Mutations in a minibinder designed against alpha-L-fucosidase

A methionine lies midway along the β-strand at the heart of this site on a metazoan alpha-L-fucosidase, with helices and loops completing the surface. The binder has 63 residues. All structures and binding effects below are computed, and none is measured.

Target: MTGIIGKLQKMKWENAMTIDRRSWGFRREANLKDYLSIEELIKQLVSTVSCGGNLLMNVGPAADGTIAPIFQERLTQMGDWLKVNGDAIYKTRPWRAQNDSVSGDVWYTSKDNHVFAIALKWPRSGKLVLGDPTSTHETRVNMLGLERNLKWTQESKHKGAKAGIVIHVPAIPISELPCLWAWVFKLSHVK

Starting binder: SSLLSPSSLGGSNFLVIINHDGVTVRVYDPEKKRPKKEKDKTKEIREAEKKLTKEAKKLLGVS

Predicted complex (target, then binder):
């Protein structure tokens, strides 16, 4: 609590209070809690950056000045994910929507003329419905780390500018997935 | 061996901060509460911060 330094609260006080307080000094007392999974850390990173915040990860002190092995594992896992998906995090800005209105496991960031739809769960039906972006006749959909365009369809066009994009996600064996834990769909030429 | 004394790091927290600008690392010593300026840090703490920053960035795959 006071372990959340005033500078951190001042810079990102809303997001810092959520993440820092739970991870900071209170984590000392919660040795029972163990460590966050990589999936939860990526969820925290994605939702935080989507809202314009900073993710603060307390990697714990080691008396000898090293990072403990469990935190090294989590940082390595996060790094593996960012190696594929960092374009959706670094140098991005919040988009007009943060969490998708239809698919609650999808969060958005934006960069230049692209919108990144970050899915925290694999779309098991083979379709991912996005309620917030609006397609154009030039819309393209790609998954970061995959070298092909994905098929998509417009959800509706009878309700004025009502929009929805359904991404048709092919069945991909686990060994051929570009990454684990979360998947990024890059949307070009959307509104 | 003793880049940092156990007491100077035993109460410290290492924060890895990830945002749209990239990755930074900060070391907070709860006993000091508020370092006012970079010059107020001891040489040992500054070297430890550099080492930990380098290690964290290496693990995250950033330079």
């Amino acid at each position: 609590m006071t372990g959340i330094i005033g500078k951190l609260q001042k810079m990102k006080w809303e997001n810092a209070m959520t993440i820092d307080r739970r991870s900071w000094g209170f984590r000392r007392e919660a040795n029972l809690k163990d460590y966050l999974s990589i999936e939860e850390l990526i969820k925290q990173l994605v939702s935080t950056v989507s809202c314009g915040g900073n993710l603060l990860m307390n990697v714990g002190p080691a008396a000898d000045g090293t990072i403990a092995p469990i935190f090294q594992e989590r940082l390595t896992q996060m790094g593996d994910w960012l190696k594929v998906n960092g374009d959706a995090i670094y140098k991005t800005r919040p988009w007009r929507a943060q969490n998708d209105s239809v698919s609650g496991d999808v969060w958005y960031t934006s960069k230049d003329n692209h919108v990144f739809a970050i899915a925290l769960k694999w779309p098991r039906s083979g379709k991912l419905v996005l309620g917030d972006p609006t397609s154009t006749h030039e819309t393209r959909v790609n998954m970061l780390g995959l070298e092909r365009n994905l098929k998509w369809t417009q959800e509706s066009k009878h309700k004025g500018a009502k929009a929805g994009i359904v991404i048709h996600v092919p069945a991909i064996p686990i060994s051929e997935l570009p990454c684990l834990w979360a998947w990024v769909f890059k949307l070009s030429h959307v509104k | 061996s003793s880049l940092l004394s156990p007491s100077s790091l035993g109460g410290s927290n290492f924060l890895v901060i990830i945002n749209h600008d990239g990755v930074t690392v900060r070391v907070y010593d709860p006993e000091k509460k508020r370092p006012k300026k970079e010059k107020d840090k001891t040489k040992e703490i500054r070297e430890a911060e550099k080492k930990l920053t380098k290690e964290a960035k290496k693990l995250l795959g950033v330079s």

The binder's first strand pairs with the target's, F14, V16 and I18 forming backbone hydrogen bonds with target V59, M57 and L55. The binder's helix rests against target T66, I67, Q72, L75 and M78. Each design is built from and compared with the reference, the best design so far, initially the starting binder. Mutations always refer to the binder.

(1) I18Q/E55M replaces a strand isoleucine lying against target L45 and a helix glutamate touching target I67. By the model, this design is less likely to bind. It has no reliable pose, so its contacts are unknown, but a polar glutamine may suit the nonpolar surface of L45 poorly.

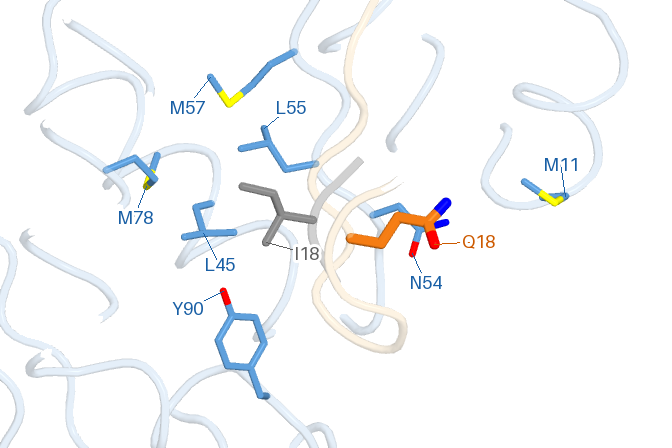
I18Q, overlaid on the earlier pose near target L45, L55 and M57, with the old side chain gray, the new one orange and target residues blue. Throughout, dashed lines are the polar contacts of just the one model drawn; some don't hold up in repeat predictions, and the text doesn't count them.

(2) L52A/E55V/L59F alters three helix residues, which contact target T66, I67 and the Q72/L75 pair, respectively. The predicted chance of binding falls. The model cannot place the binder with confidence. Alanine offers less packing surface and valine favors helices less than glutamate, but neither effect is isolated.

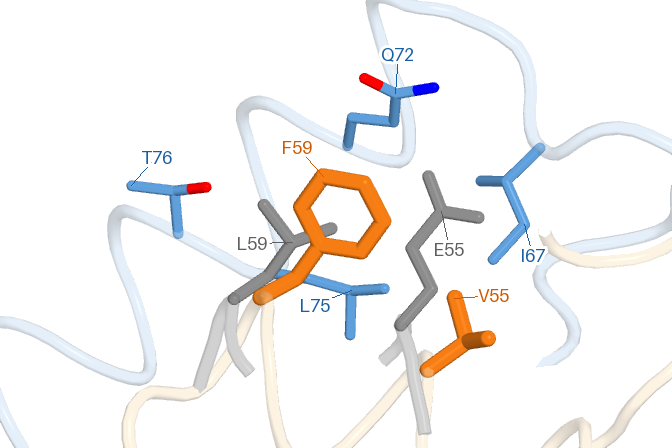
L59F and E55V beside target I67, Q72 and L75.

(3) L9D/V23A changes a loop leucine that grazes target P61 and G65 and a second-strand valine that grazes target Y90. Binding becomes less likely in the model. The pose is uncertain, and such marginal contacts do not explain the loss.

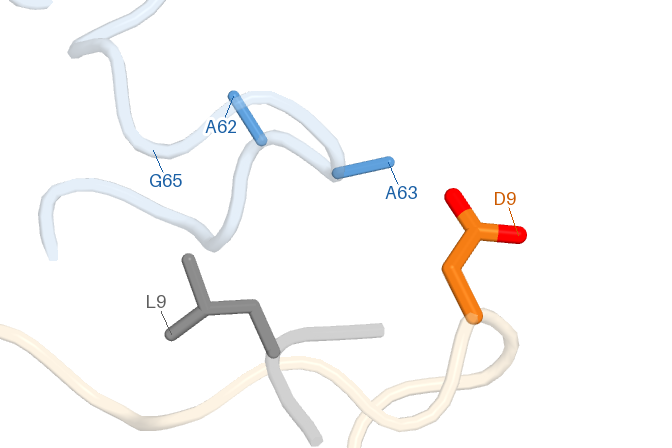
L9D, overlaid on the earlier pose near target A62, A63 and G65.

(4) L9I/I18A changes the same loop leucine and shortens the isoleucine next to target L45. The model rates this design less likely to bind and gives it no dependable pose. Alanine could leave a gap beside L45, although L9I may also contribute.

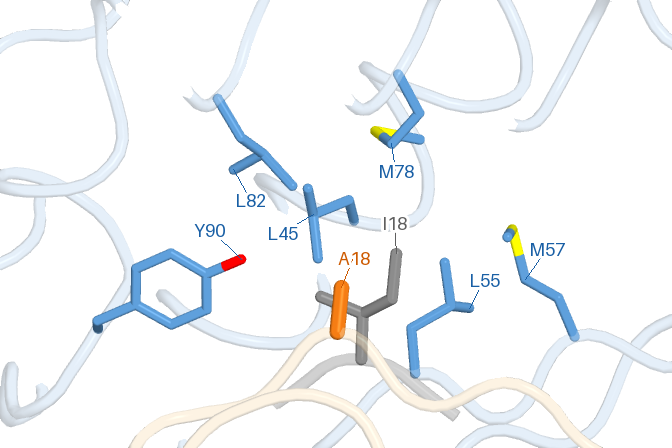
I18A among target L45, M57, M78 and L82.

(5) L15V/G22L/L60I mutates a strand leucine on target N58, a loop glycine just reaching target Y90, and a helix leucine on target L75 and M78. Binding is again predicted to be less likely. No clear pose emerges. Losing a flexible glycine or adding β-branching to the helix could be responsible.

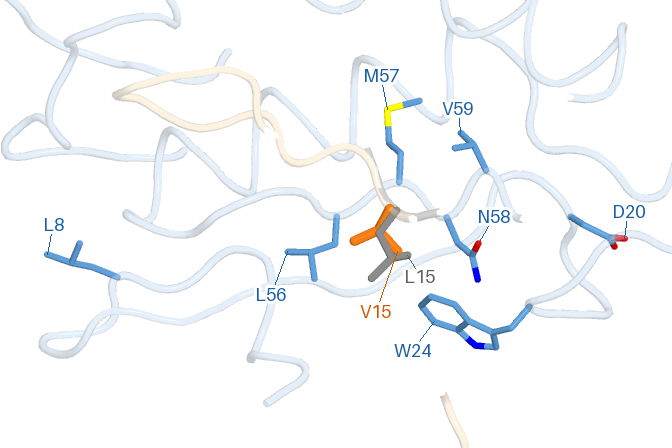
L15V near target W24, L56 and N58.

(6) F14N/Y28V/L60I removes the ring covering target V59, G60 and P61, replaces a second-strand tyrosine with no lasting target contact, and again alters the leucine on target L75 and M78. The modelled likelihood of binding drops. Without a trustworthy pose, the loss of two aromatic surfaces is only one possible cause.

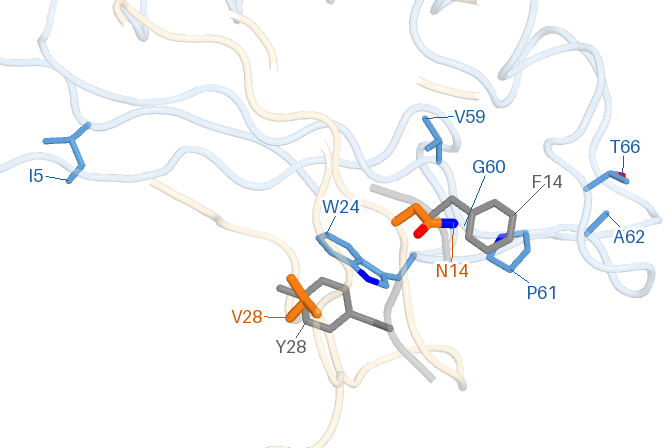
F14N and Y28V, shown with target W24, V59, G60 and P61.

(7) L15K/A56R/L60F replaces the leucine on target N58, a helix alanine that brushes target I67 and L75, and the leucine on target L75 and M78. By the model, this design is far less likely to bind. Its placement is unresolved. Two new positive charges and greater bulk may be hard to fit against a largely nonpolar surface.

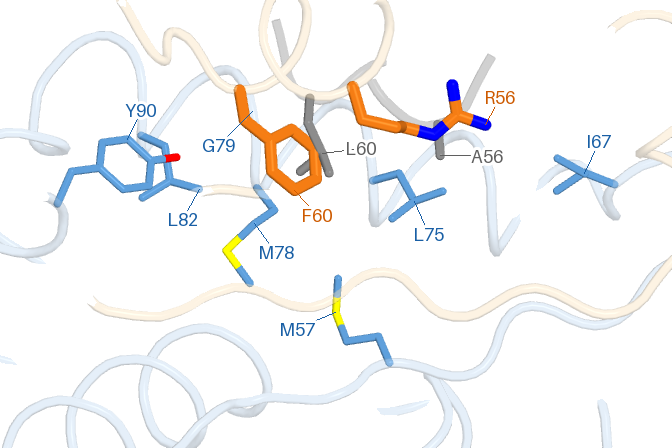
L60F and A56R near target I67, L75 and M78.

(8) L15I/N19S/L59M changes the leucine on target N58, a loop asparagine hydrogen-bonded to target N54, and the helix leucine on target Q72 and L75. The predicted likelihood of binding is about the same, so the starting binder remains the reference. I15 now touches target L56, S19 meets N54 without the hydrogen bond, and M59 keeps both partners. Binder H20 gains a hydrogen bond to target K12, while binder E55 loses target I67. These conservative exchanges appear tolerated together.

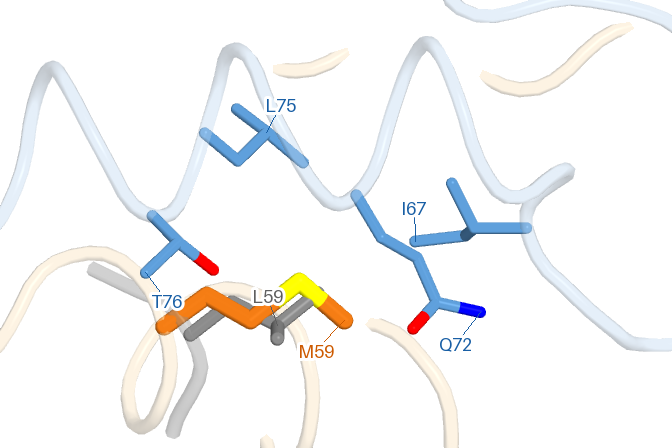
L59M beside target Q72 and L75.

(9) N19S/H20N/Y28W changes the asparagine bonded to target N54, a loop histidine that touches target T92 and shares a backbone hydrogen bond with target K91, and the tyrosine lacking steady contact. The model finds this design far more likely to bind, and it becomes the reference. N20 keeps the K91 bond and hydrogen-bonds to target K12 and the T92 backbone. W28 packs against target A16 and W24, and S19 still touches N54. Elsewhere, binder L15 reaches target M57 and binder P35 reaches target L56, while binder N13 loses its hydrogen bond to target N58. A compact amide among polar groups and a broad ring on nonpolar ones plausibly help, but their shares are unknown.

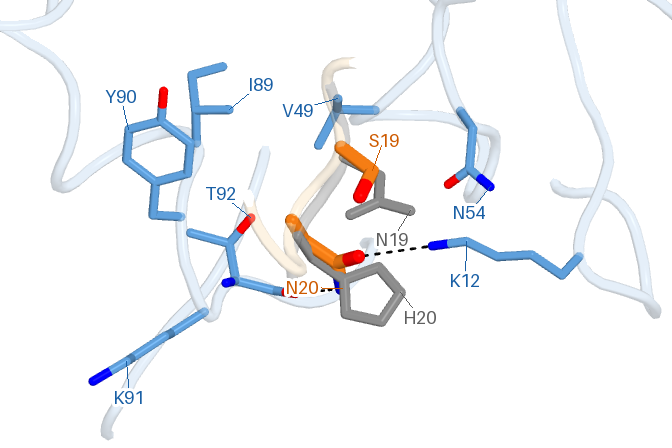
H20N and N19S with target K12, N54, K91 and T92.

(10) L15K/L59F replaces the leucines contacting target L56, M57 and N58 and target Q72 and L75, respectively. Predicted binding becomes far less likely. The pose shifts: K15 loses M57, F59 adds target I67, and the backbone bond between binder F14 and target G60 disappears. Charge on the strand or bulk on the helix may disturb the pairing. Each mutation also occurs in an earlier unfavorable design, but never alone.

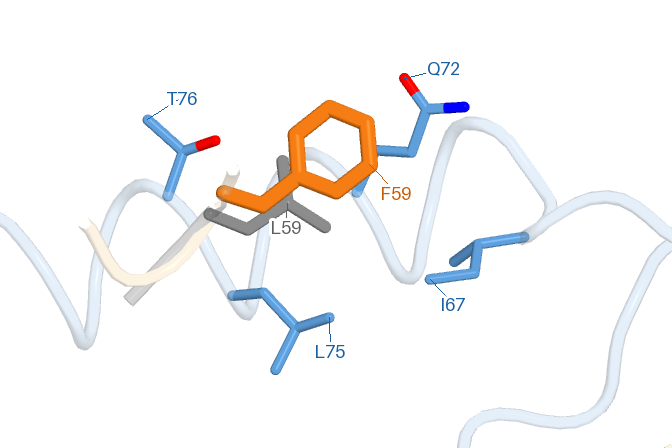
L59F near target I67, Q72 and L75.

(11) V16A/W28Y shrinks the strand valine lying on target M57, V59 and L75 and the tryptophan on target A16 and W24. This design is less likely to bind, according to the model. The binder moves, and its A16 retains the backbone bond to M57 but none of the packing. Y28 contacts target L56 instead of its former partners. Alanine is probably too short to fill the space between the target's strand and helix.

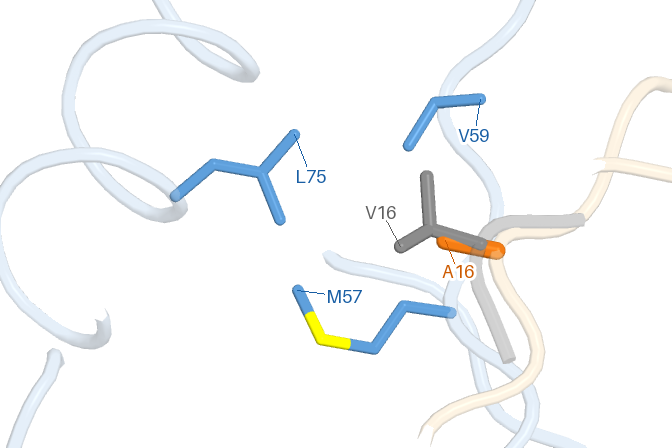
V16A facing target M57, V59 and L75.

(12) L15A/W28Y/K51E trims the leucine on target L56, M57 and N58, repeats the exchange of the ring on target A16 and W24, and reverses the charge of a helix lysine with no persistent contact. The model sees essentially no change in the chance of binding, and the reference stays. A15 only skims the target strand, Y28 contacts A16, W24 and L56, and E51 remains unengaged. Tyrosine can apparently serve here, which points toward V16A as the cause of the loss in design 11.

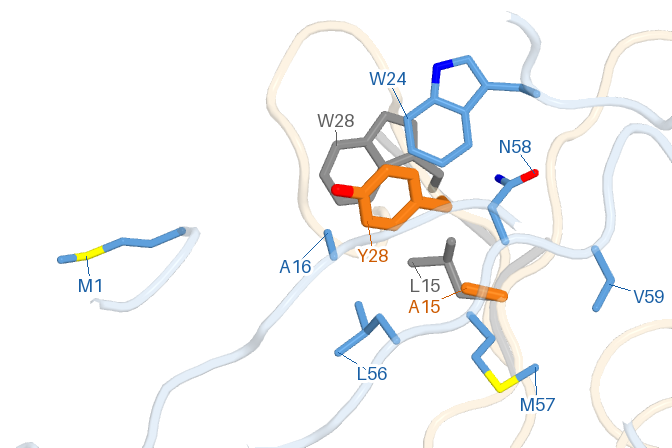
L15A and W28Y with target A16, W24, L56 and N58.

(13) P35I/L59M changes a third-strand proline on target L56 and the leucine on target Q72 and L75. The design is about as likely to bind as the reference, by the model, and is not carried forward. Both new residues keep the old contacts, suggesting that similar nonpolar side chains suffice.

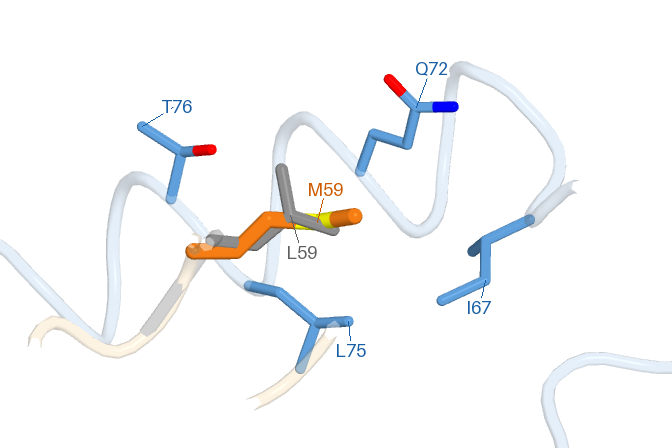
L59M against target Q72 and L75.

(14) F14P/I18V/L60V alters the phenylalanine whose backbone bonds to target V59 and G60, the isoleucine on target L45 and M57, and the leucine on target L75 and M78. Binding is far less likely in the model. P14 packs on target V59, G60 and P61 but loses the G60 bond. V18 trades M57 for M78, and V60 trades M78 for target G79. Proline, lacking a backbone NH, may weaken the strand pairing, and the shorter valines may pack less fully.

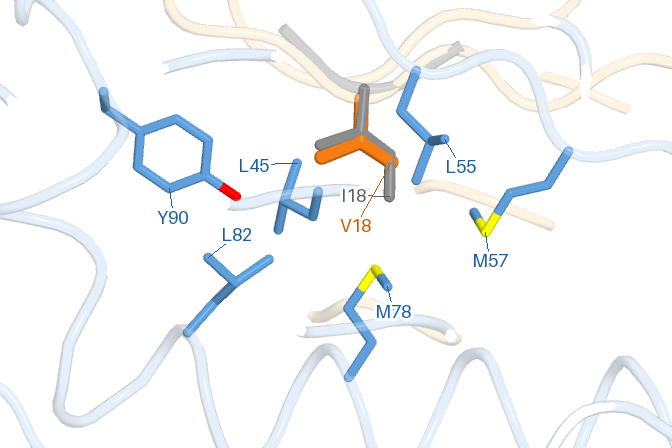
I18V among target L45, M57 and M78.

(15) L4F/D21E changes two loop residues, neither in regular contact with the target. The model judges this design more likely to bind, making it the reference. F4 packs against target R28, whereas E21 makes no steady contact. An aromatic ring can stack on arginine, so L4F is the likelier contributor, though it is not tested alone.

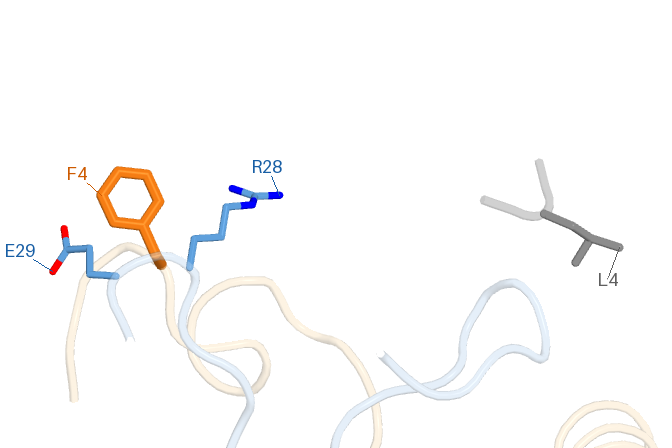
L4F near target R28 and E29, with the old binder overlaid on the new pose.

Design 15 is the best overall and carries L4F/N19S/H20N/D21E/Y28W. Its interface is confidently modelled, and it is predicted to be far more likely to bind than the starting binder.

Final binder: SSLFSPSSLGGSNFLVIISNEGVTVRVWDPEKKRPKKEKDKTKEIREAEKKLTKEAKKLLGVS

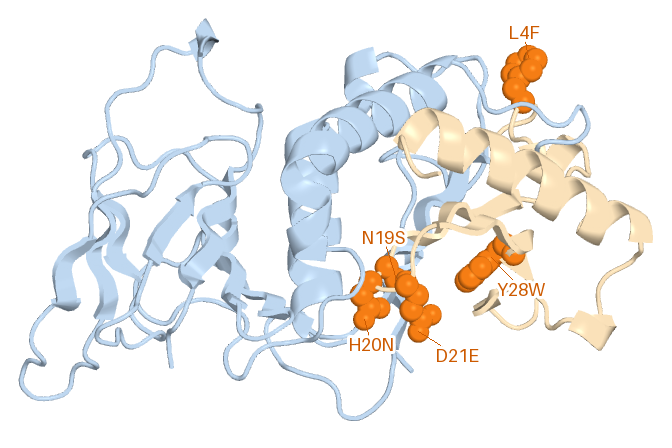
The final complex, with the target pale blue, the binder pale orange and side chains that differ from the start as orange spheres.

For this target, the predictions favor a binder strand paired with target L55, M57 and V59, with phenylalanine at binder position 14, valine at 16 and isoleucine at 18. On the helix, they favor leucine or methionine at 59 and leucine at 60, both against target L75. Around this core, the best design has asparagine at 20 for target K12, K91 and T92, an aromatic ring at 28 for target A16 and W24, and phenylalanine at 4 for target R28. Binder position 15 tolerates leucine, isoleucine or alanine, and 35 accepts proline or isoleucine. The changes to avoid, all inferred from combined mutations, are lysine at 15, proline or asparagine at 14, smaller side chains at 16 or 18, glutamine at 18, phenylalanine at 59, and aromatic or β-branched residues at 60.